Student: The target is a bacterial HEPN domain-containing protein: MRTPEQVKWDFVQQWRDKARKDLAAGAVLLKEEFEDYDNVGFHAQQAAEKFIKAFLVRHQIEFPKSHDIALLRQLVARVDSRLAEKLAIADALTPYGVEFRYPGDLPAVSQGDGEKALRLAQQTRDLIMESLKSYLDAGRPGGGEPGKK

The starting binder is a nanobody: QVQLVESGGGLVQAGDSLTLSCAASGRTSSILTMGWFRQHPGKEREFVASIFLSAGITYYADSVKGRFTISRDDVKNMVYLQMNSLKPEDTAVYYCAAFIEGSGSGRRRLIAYWGQGTQVTVSS

This is the structural model for those sequences.
Amino acid sequence: MRTPEQVKWDFVQQWRDKARKDLAAGAVLLKEEFEDYDNVGFHAQQAAEKFIKAFLVRHQIEFPKSHDIALLRQLVARVDSRLAEKLAIADALTPYGVEFRYPGDLPAVSQGDGEKALRLAQQTRDLIMESLKSYLDAGRPGGGEPGKK
Amino acid sequence: QVQLVESGGGLVQAGDSLTLSCAASGRTSSILTMGWFRQHPGKEREFVASIFLSAGITYYADSVKGRFTISRDDVKNMVYLQMNSLKPEDTAVYYCAAFIEGSGSGRRRLIAYWGQGTQVTVSS
Repeated sequence: MRTPEQVKWDFVQQWRDKARKDLAAGAVLLKEEFEDYDNVGFHAQQAAEKFIKAFLVRHQIEFPKSHDIALLRQLVARVDSRLAEKLAIADALTPYGVEFRYPGDLPAVSQGDGEKALRLAQQTRDLIMESLKSYLDAGRPGGGEPGKK
Repeated sequence: QVQLVESGGGLVQAGDSLTLSCAASGRTSSILTMGWFRQHPGKEREFVASIFLSAGITYYADSVKGRFTISRDDVKNMVYLQMNSLKPEDTAVYYCAAFIEGSGSGRRRLIAYWGQGTQVTVSS
């Protein structure tokens, strides 16, 4: 039986790990000759969202199922308004998380747009990981493997 | 669940300015983005401008960049389209739209709500 603190630790790491996978996927797609820069942007948005959710889980803040980065960032402000201000760079990623029904709702995503989206997601990663450093460096609460009891 | 009412259309001369307004009511807190589309006679609706409400991020069709500006008033639940340097090719029915996130995993589809449209006619 895991303690509440162990469950929280595990979820923070799960969100972080999923976010890292999205960054890797975006980086691979950016280099492919398919020119699939819409999906580079999507993975960048997903990475930023999941890093922010790792922070929210660390601080026990509930969040909706939404791709709206600014909404999630407002939740960060409940704990750390300075971090929330720095995360404003990620607001530009929200459009990549949604699909318009009408052609031409958004301009076509260029290679440069995809590169910028990944940079913004990487900056979001760095801000979140710095904020989580002391928590993660302390190690798993109880010091052990899950399921002992 | 969302109702939209456009106003401000009319007949103007080339080079004039015009401001369209869109009032949103109902479940307005669920709206992710709002925008303007237009429909020329016998053609499909085309995108004009949009704004993501929480962050204020805007997009414009190439044909209107530099001439049109979308803005919002969060207190009044209003979205505006300022149209400057109007051309005869801007003649169309202009529709306000509001988009709410749908359900599901992955990239989410947006659910659209439309106004009734307002006519803009630009004479040469």

Where do they meet?

Tutor: Mainly along target residues 91–107 and 65–68, with the nanobody's CDR2 and CDR3 loops making most contacts. Numbering runs sequentially along each chain, with no antibody scheme. All structures and binding outcomes here are computed, and none has been measured.

Student: Binder R108, in CDR3, lies against target K65 and H67 and hydrogen-bonds to the K65, G97 and E99 backbones. Is the R108K mutant a stronger binder?

Tutor: No, it's predicted to be weaker, so the parent stays. No reliable pose emerges, but lysine may lack the reach and bonding geometry of arginine.

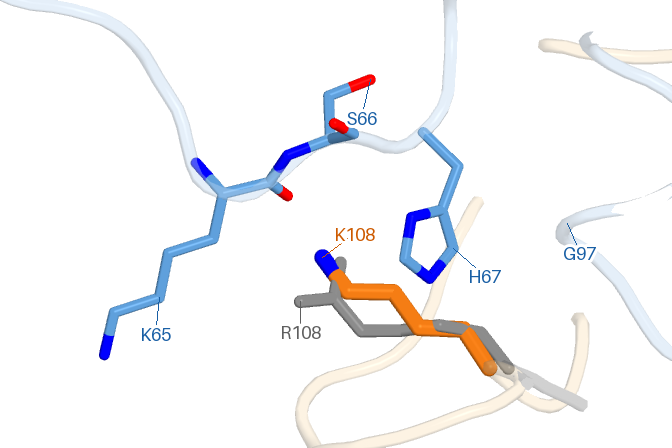
R108K near target K65, S66, H67 and G97, with the old side chain gray, the new orange and target residues blue. Each close-up shows one of several predicted models, with close polar atoms joined by dashes; the text counts only contacts that most of the models share.

Student: Binder A55 touches target D91, while R107 hydrogen-bonds to target N39 and rests on F42, V98 and E99. What do A55L and R107W together do to the complex?

Tutor: They're predicted to weaken it. The pose is uncertain, and neither change can be blamed alone.

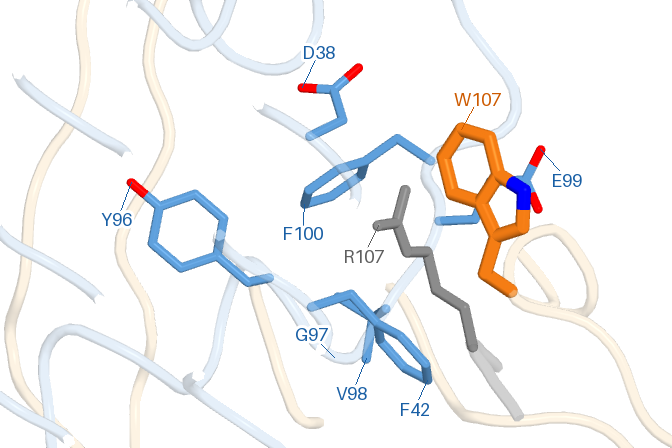
R107W laid onto the parent's pose, with target D38, F42 and Y96 through F100.

Student: Binder L110, in CDR3, sits against target V98 and F100 and pairs backbones with E99. Up, down or flat: how does L110F affect binding?

Tutor: Down, by prediction. The mutant can't be placed reliably; perhaps the ring is too bulky here.

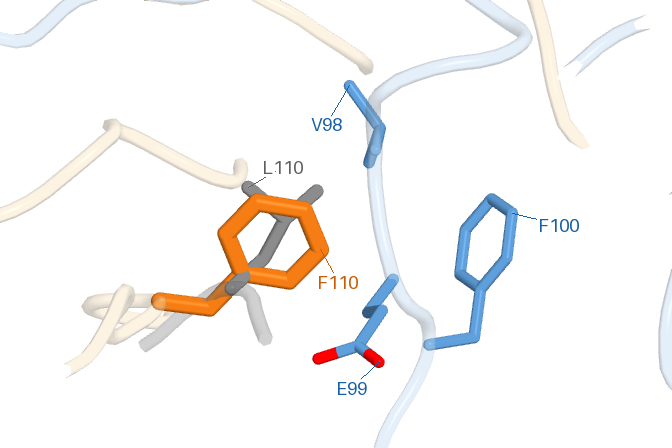
L110F beside target V98, E99 and F100.

Student: Binder F99, also in CDR3, contacts target F100. Would F99L outcompete the parent?

Tutor: No, it's expected to lose. There's no dependable pose, though losing contact between two aromatic rings could matter.

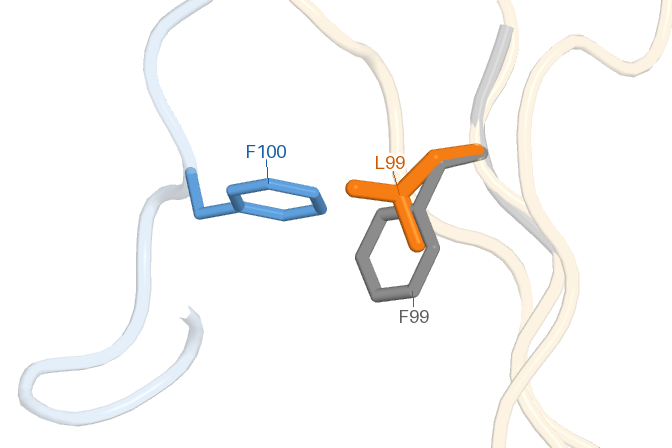
F99L laid onto the parent's pose, beside target F100.

Student: Binder S50, in CDR2, has no consistent target contact. Does S50T retain, exceed or fall short of the parent's binding?

Tutor: It far exceeds it in the prediction and becomes the parent. Threonine only grazes target L106, which hardly explains the gain. Its extra methyl might steady the local structure.

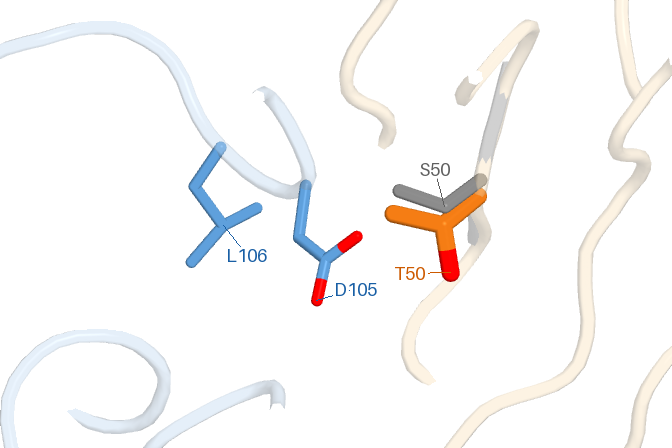
S50T near target D105 and L106.

Student: Binder R107, in CDR3, now hydrogen-bonds to target N39 and lies along F42, G97, V98 and E99. Does R107F improve binding?

Tutor: No, predicted binding is far worse. Phenylalanine merely brushes target H67. Binder G106 loses its bond to that residue, and binder R108 trades target K65 and H67 for F42 and Y96. The arginine at 107 probably anchors the loop.

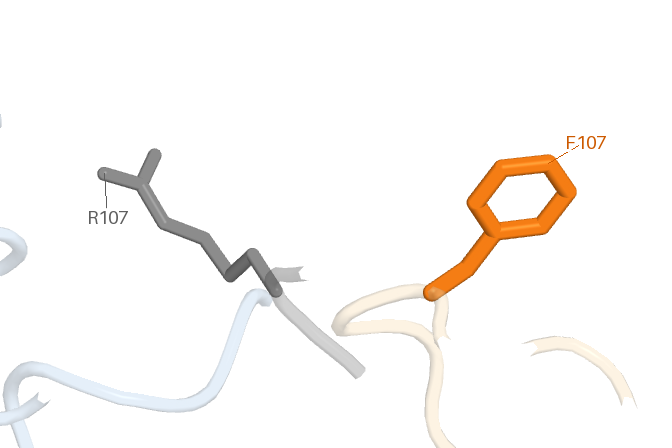
R107F, with the parent laid onto the new pose and no target residue close enough to draw.

Student: Is R107Y, replacing that same arginine with tyrosine, a stronger binder?

Tutor: No, it's computed to be much weaker. Tyrosine meets target K65 instead, and binder R108 loses its bonds to target K65 and G97. Adding a hydroxyl to the ring apparently can't replace arginine's charged, hydrogen-bonding tip.

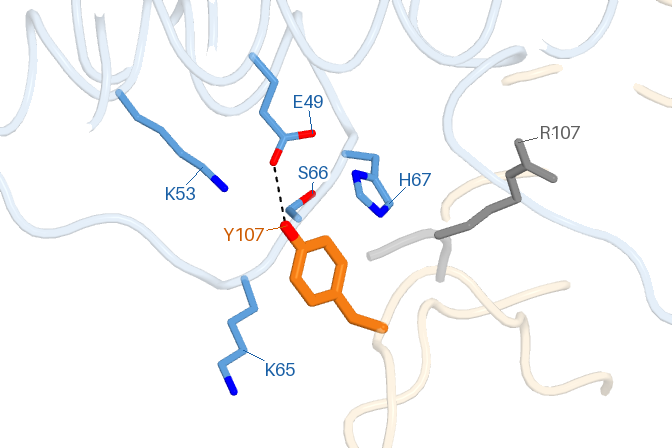
R107Y, with the parent laid onto the new pose, near target E49, K53, K65, S66 and H67.

Student: Binder T50 just skims target L106. What does T50W do to the strength of the complex?

Tutor: It weakens the modelled complex. Tryptophan reaches target F100 and D105, but binder T33 and F99 both lose contact with F100. The large ring seems to displace its neighbours.

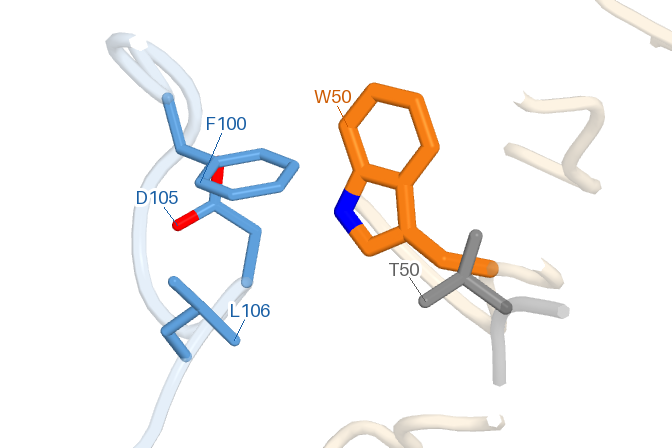
T50W near target F100, D105 and L106.

Student: Binder F52, in CDR2, covers target T94, P95, V98 and F100. Up, down or flat for F52Y?

Tutor: Predicted binding goes up, and this becomes the parent. Tyrosine keeps only target T94 and P95, while binder Y59 loses target P107, so the contacts don't explain the improvement.

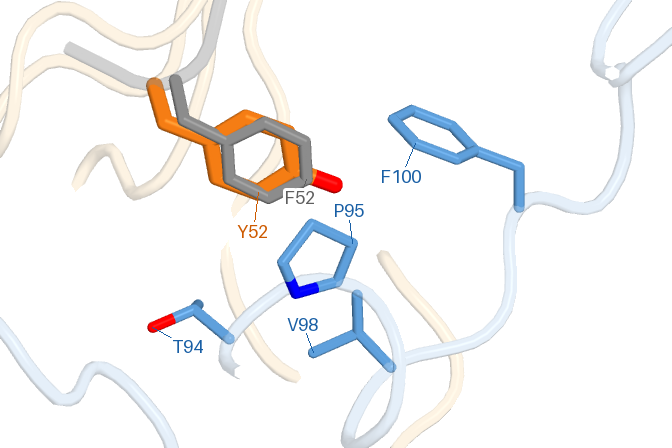
F52Y against target T94, P95, V98 and F100.

Student: Binder S54, in CDR2, hydrogen-bonds to target D68. Would S54R outcompete the parent?

Tutor: Yes, it's expected to, and the change is kept. Arginine forms a salt bridge with D68 and leans on target A70 and L71. Its charge likely suits the acid, while its long chain covers the nonpolar neighbours.

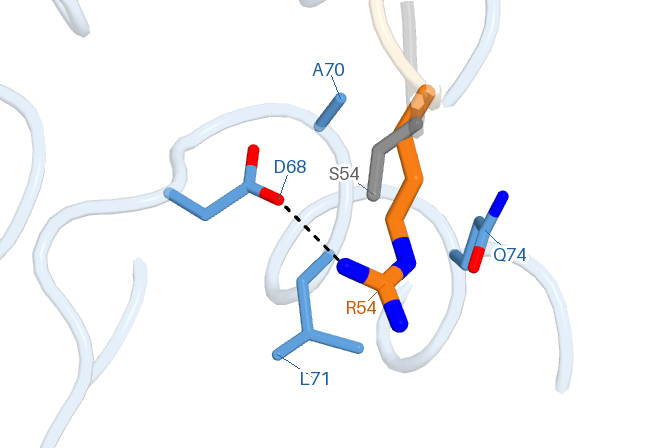
S54R near target D68, A70, L71 and Q74.

Student: In this parent, binder T50 has no lasting target contact. Does T50S retain, exceed or fall short of its binding?

Tutor: It falls far short in the prediction. Serine makes no lasting contact either, but binder Y52 shifts from target P95 toward D68 and A70, and CDR3 loses contacts with target Y102 and K65. That suggests threonine helps indirectly, by organizing the binding surface.

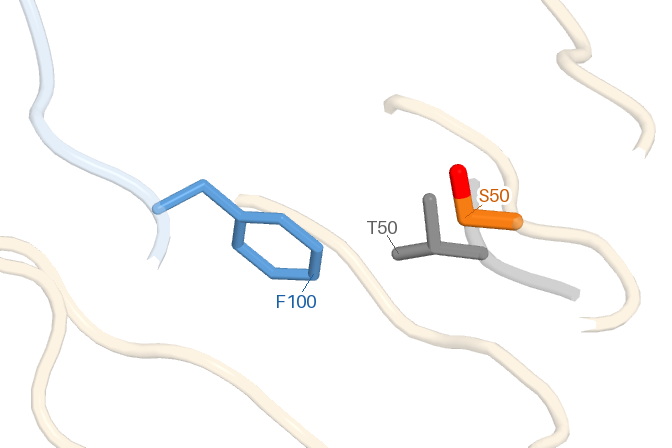
T50S near target F100.

Student: Binder S29, in CDR1, has no regular target partner, and Y59, in CDR2, touches target P95. Do S29F and Y59F together make it bind better?

Tutor: Yes, computed binding goes up, and both carry forward. F29 still has no partner, while F59 touches target P95 and L106. Dropping the hydroxyl may suit that nonpolar patch, but the two effects can't be separated.

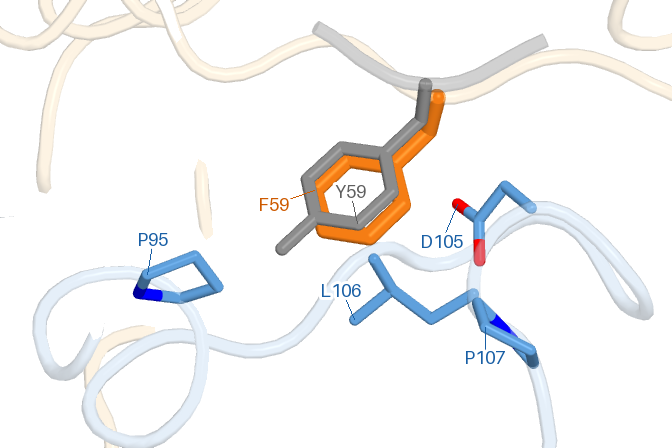
Y59F near target P95, D105, L106 and P107.

Student: Binder R107 now forms a salt bridge with target D38, hydrogen-bonds to N39 and the D38 and Y96 backbones, and contacts F42, G97 and V98. Is R107Y a stronger binder in this setting?

Tutor: No, it's predicted to be weaker. Tyrosine finds no stable contact, and binder R108 again loses its bonds to target K65 and G97. This fits R107 holding its neighbour in place.

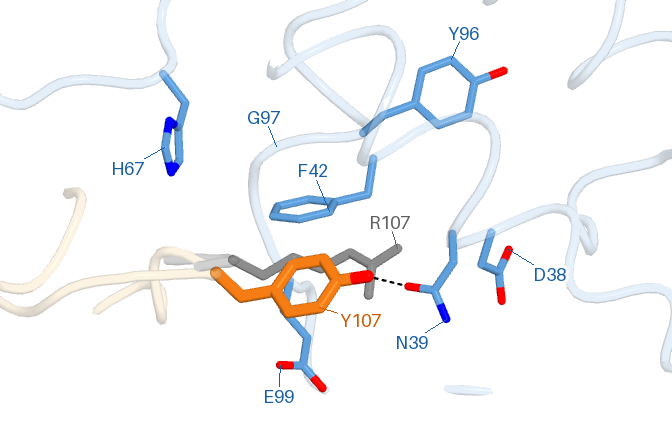
R107Y with target D38, N39, F42, H67, Y96, G97 and E99.

Student: Binder Y52 rests on target T94, P95 and V98. What does Y52H do to the complex?

Tutor: It's predicted to weaken it greatly. Histidine holds only P95; its smaller, more polar ring probably covers this patch poorly.

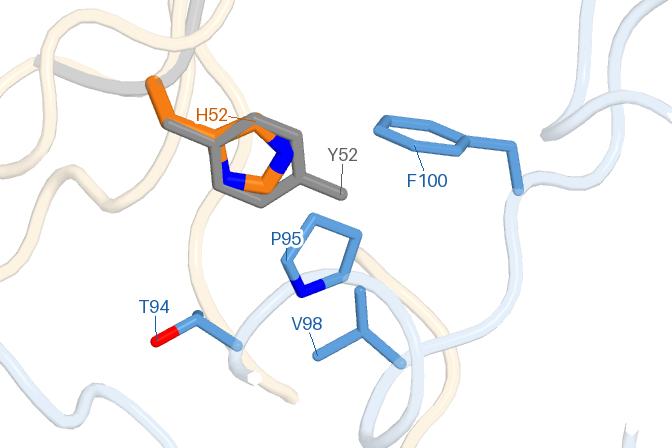
Y52H beside target T94, P95, V98 and F100.

Student: Binder R54 pairs its charge with target D68 and touches L71. Up, down or flat for R54K?

Tutor: Down, as computed. Lysine keeps both interactions, so the contacts offer no explanation. Arginine's broader charged group may engage the acid better.

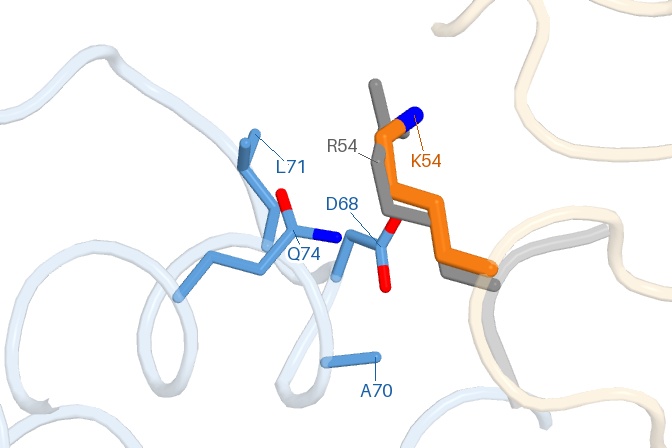
R54K near target D68, A70, L71 and Q74.

Student: Binder Y52 contacts target T94, P95 and V98, and binder L110 contacts target V98 and F100. Would Y52F with L110V outcompete the parent?

Tutor: No, it's expected to lose. F52 swaps target V98 for F100. V110 keeps F100 and bonds to the target E99 backbone, but also loses V98, and binder R107 loses its salt bridge to target D38. Reduced packing on V98 may matter, though neither change is isolated here.

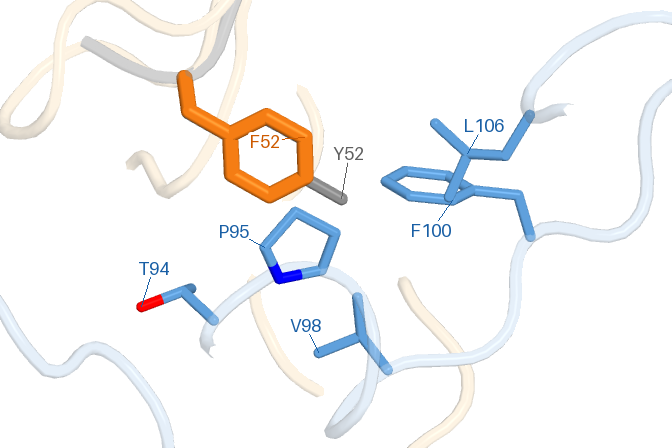
Y52F near target T94, P95, V98, F100 and L106.

Student: Which design comes out best overall?

Tutor: The one carrying S29F, S50T, F52Y, S54R and Y59F. Its interface is modelled with confidence, and it's predicted to bind far better than the start: QVQLVESGGGLVQAGDSLTLSCAASGRTFSILTMGWFRQHPGKEREFVATIYLRAGITFYADSVKGRFTISRDDVKNMVYLQMNSLKPEDTAVYYCAAFIEGSGSGRRRLIAYWGQGTQVTVSS

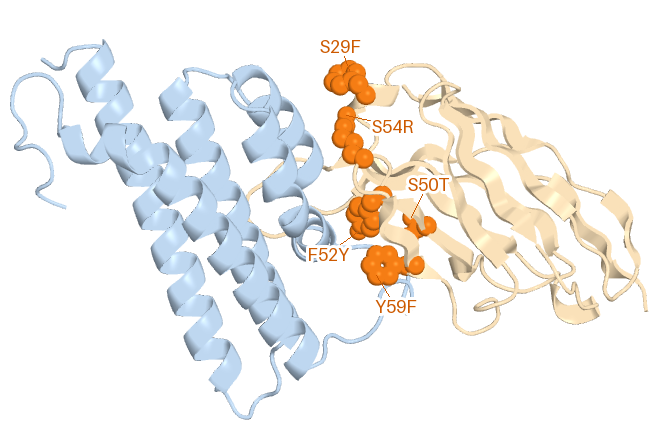
The final complex, with the target pale blue, the binder pale orange and the changed side chains as orange spheres.

Student: So what does this target want from a binder?

Tutor: In CDR3, the predictions favor arginine at 107, reaching target D38 and N39, and arginine at 108, bonding to the target backbone. They also favor keeping binder F99 and L110 against target F100.

In CDR2, they favor threonine at 50 despite its sparse contacts, tyrosine at 52 over target T94, P95 and V98, and arginine at 54 beside target D68. Phenylalanine at 59 fits against target P95 and L106, though its benefit is seen only together with S29F.

They argue against aromatic rings at binder 107, phenylalanine at 110, leucine at 99, serine or tryptophan at 50, and histidine at 52. Lysine is also disfavored at 54 and 108, where positive charge alone appears not to be enough.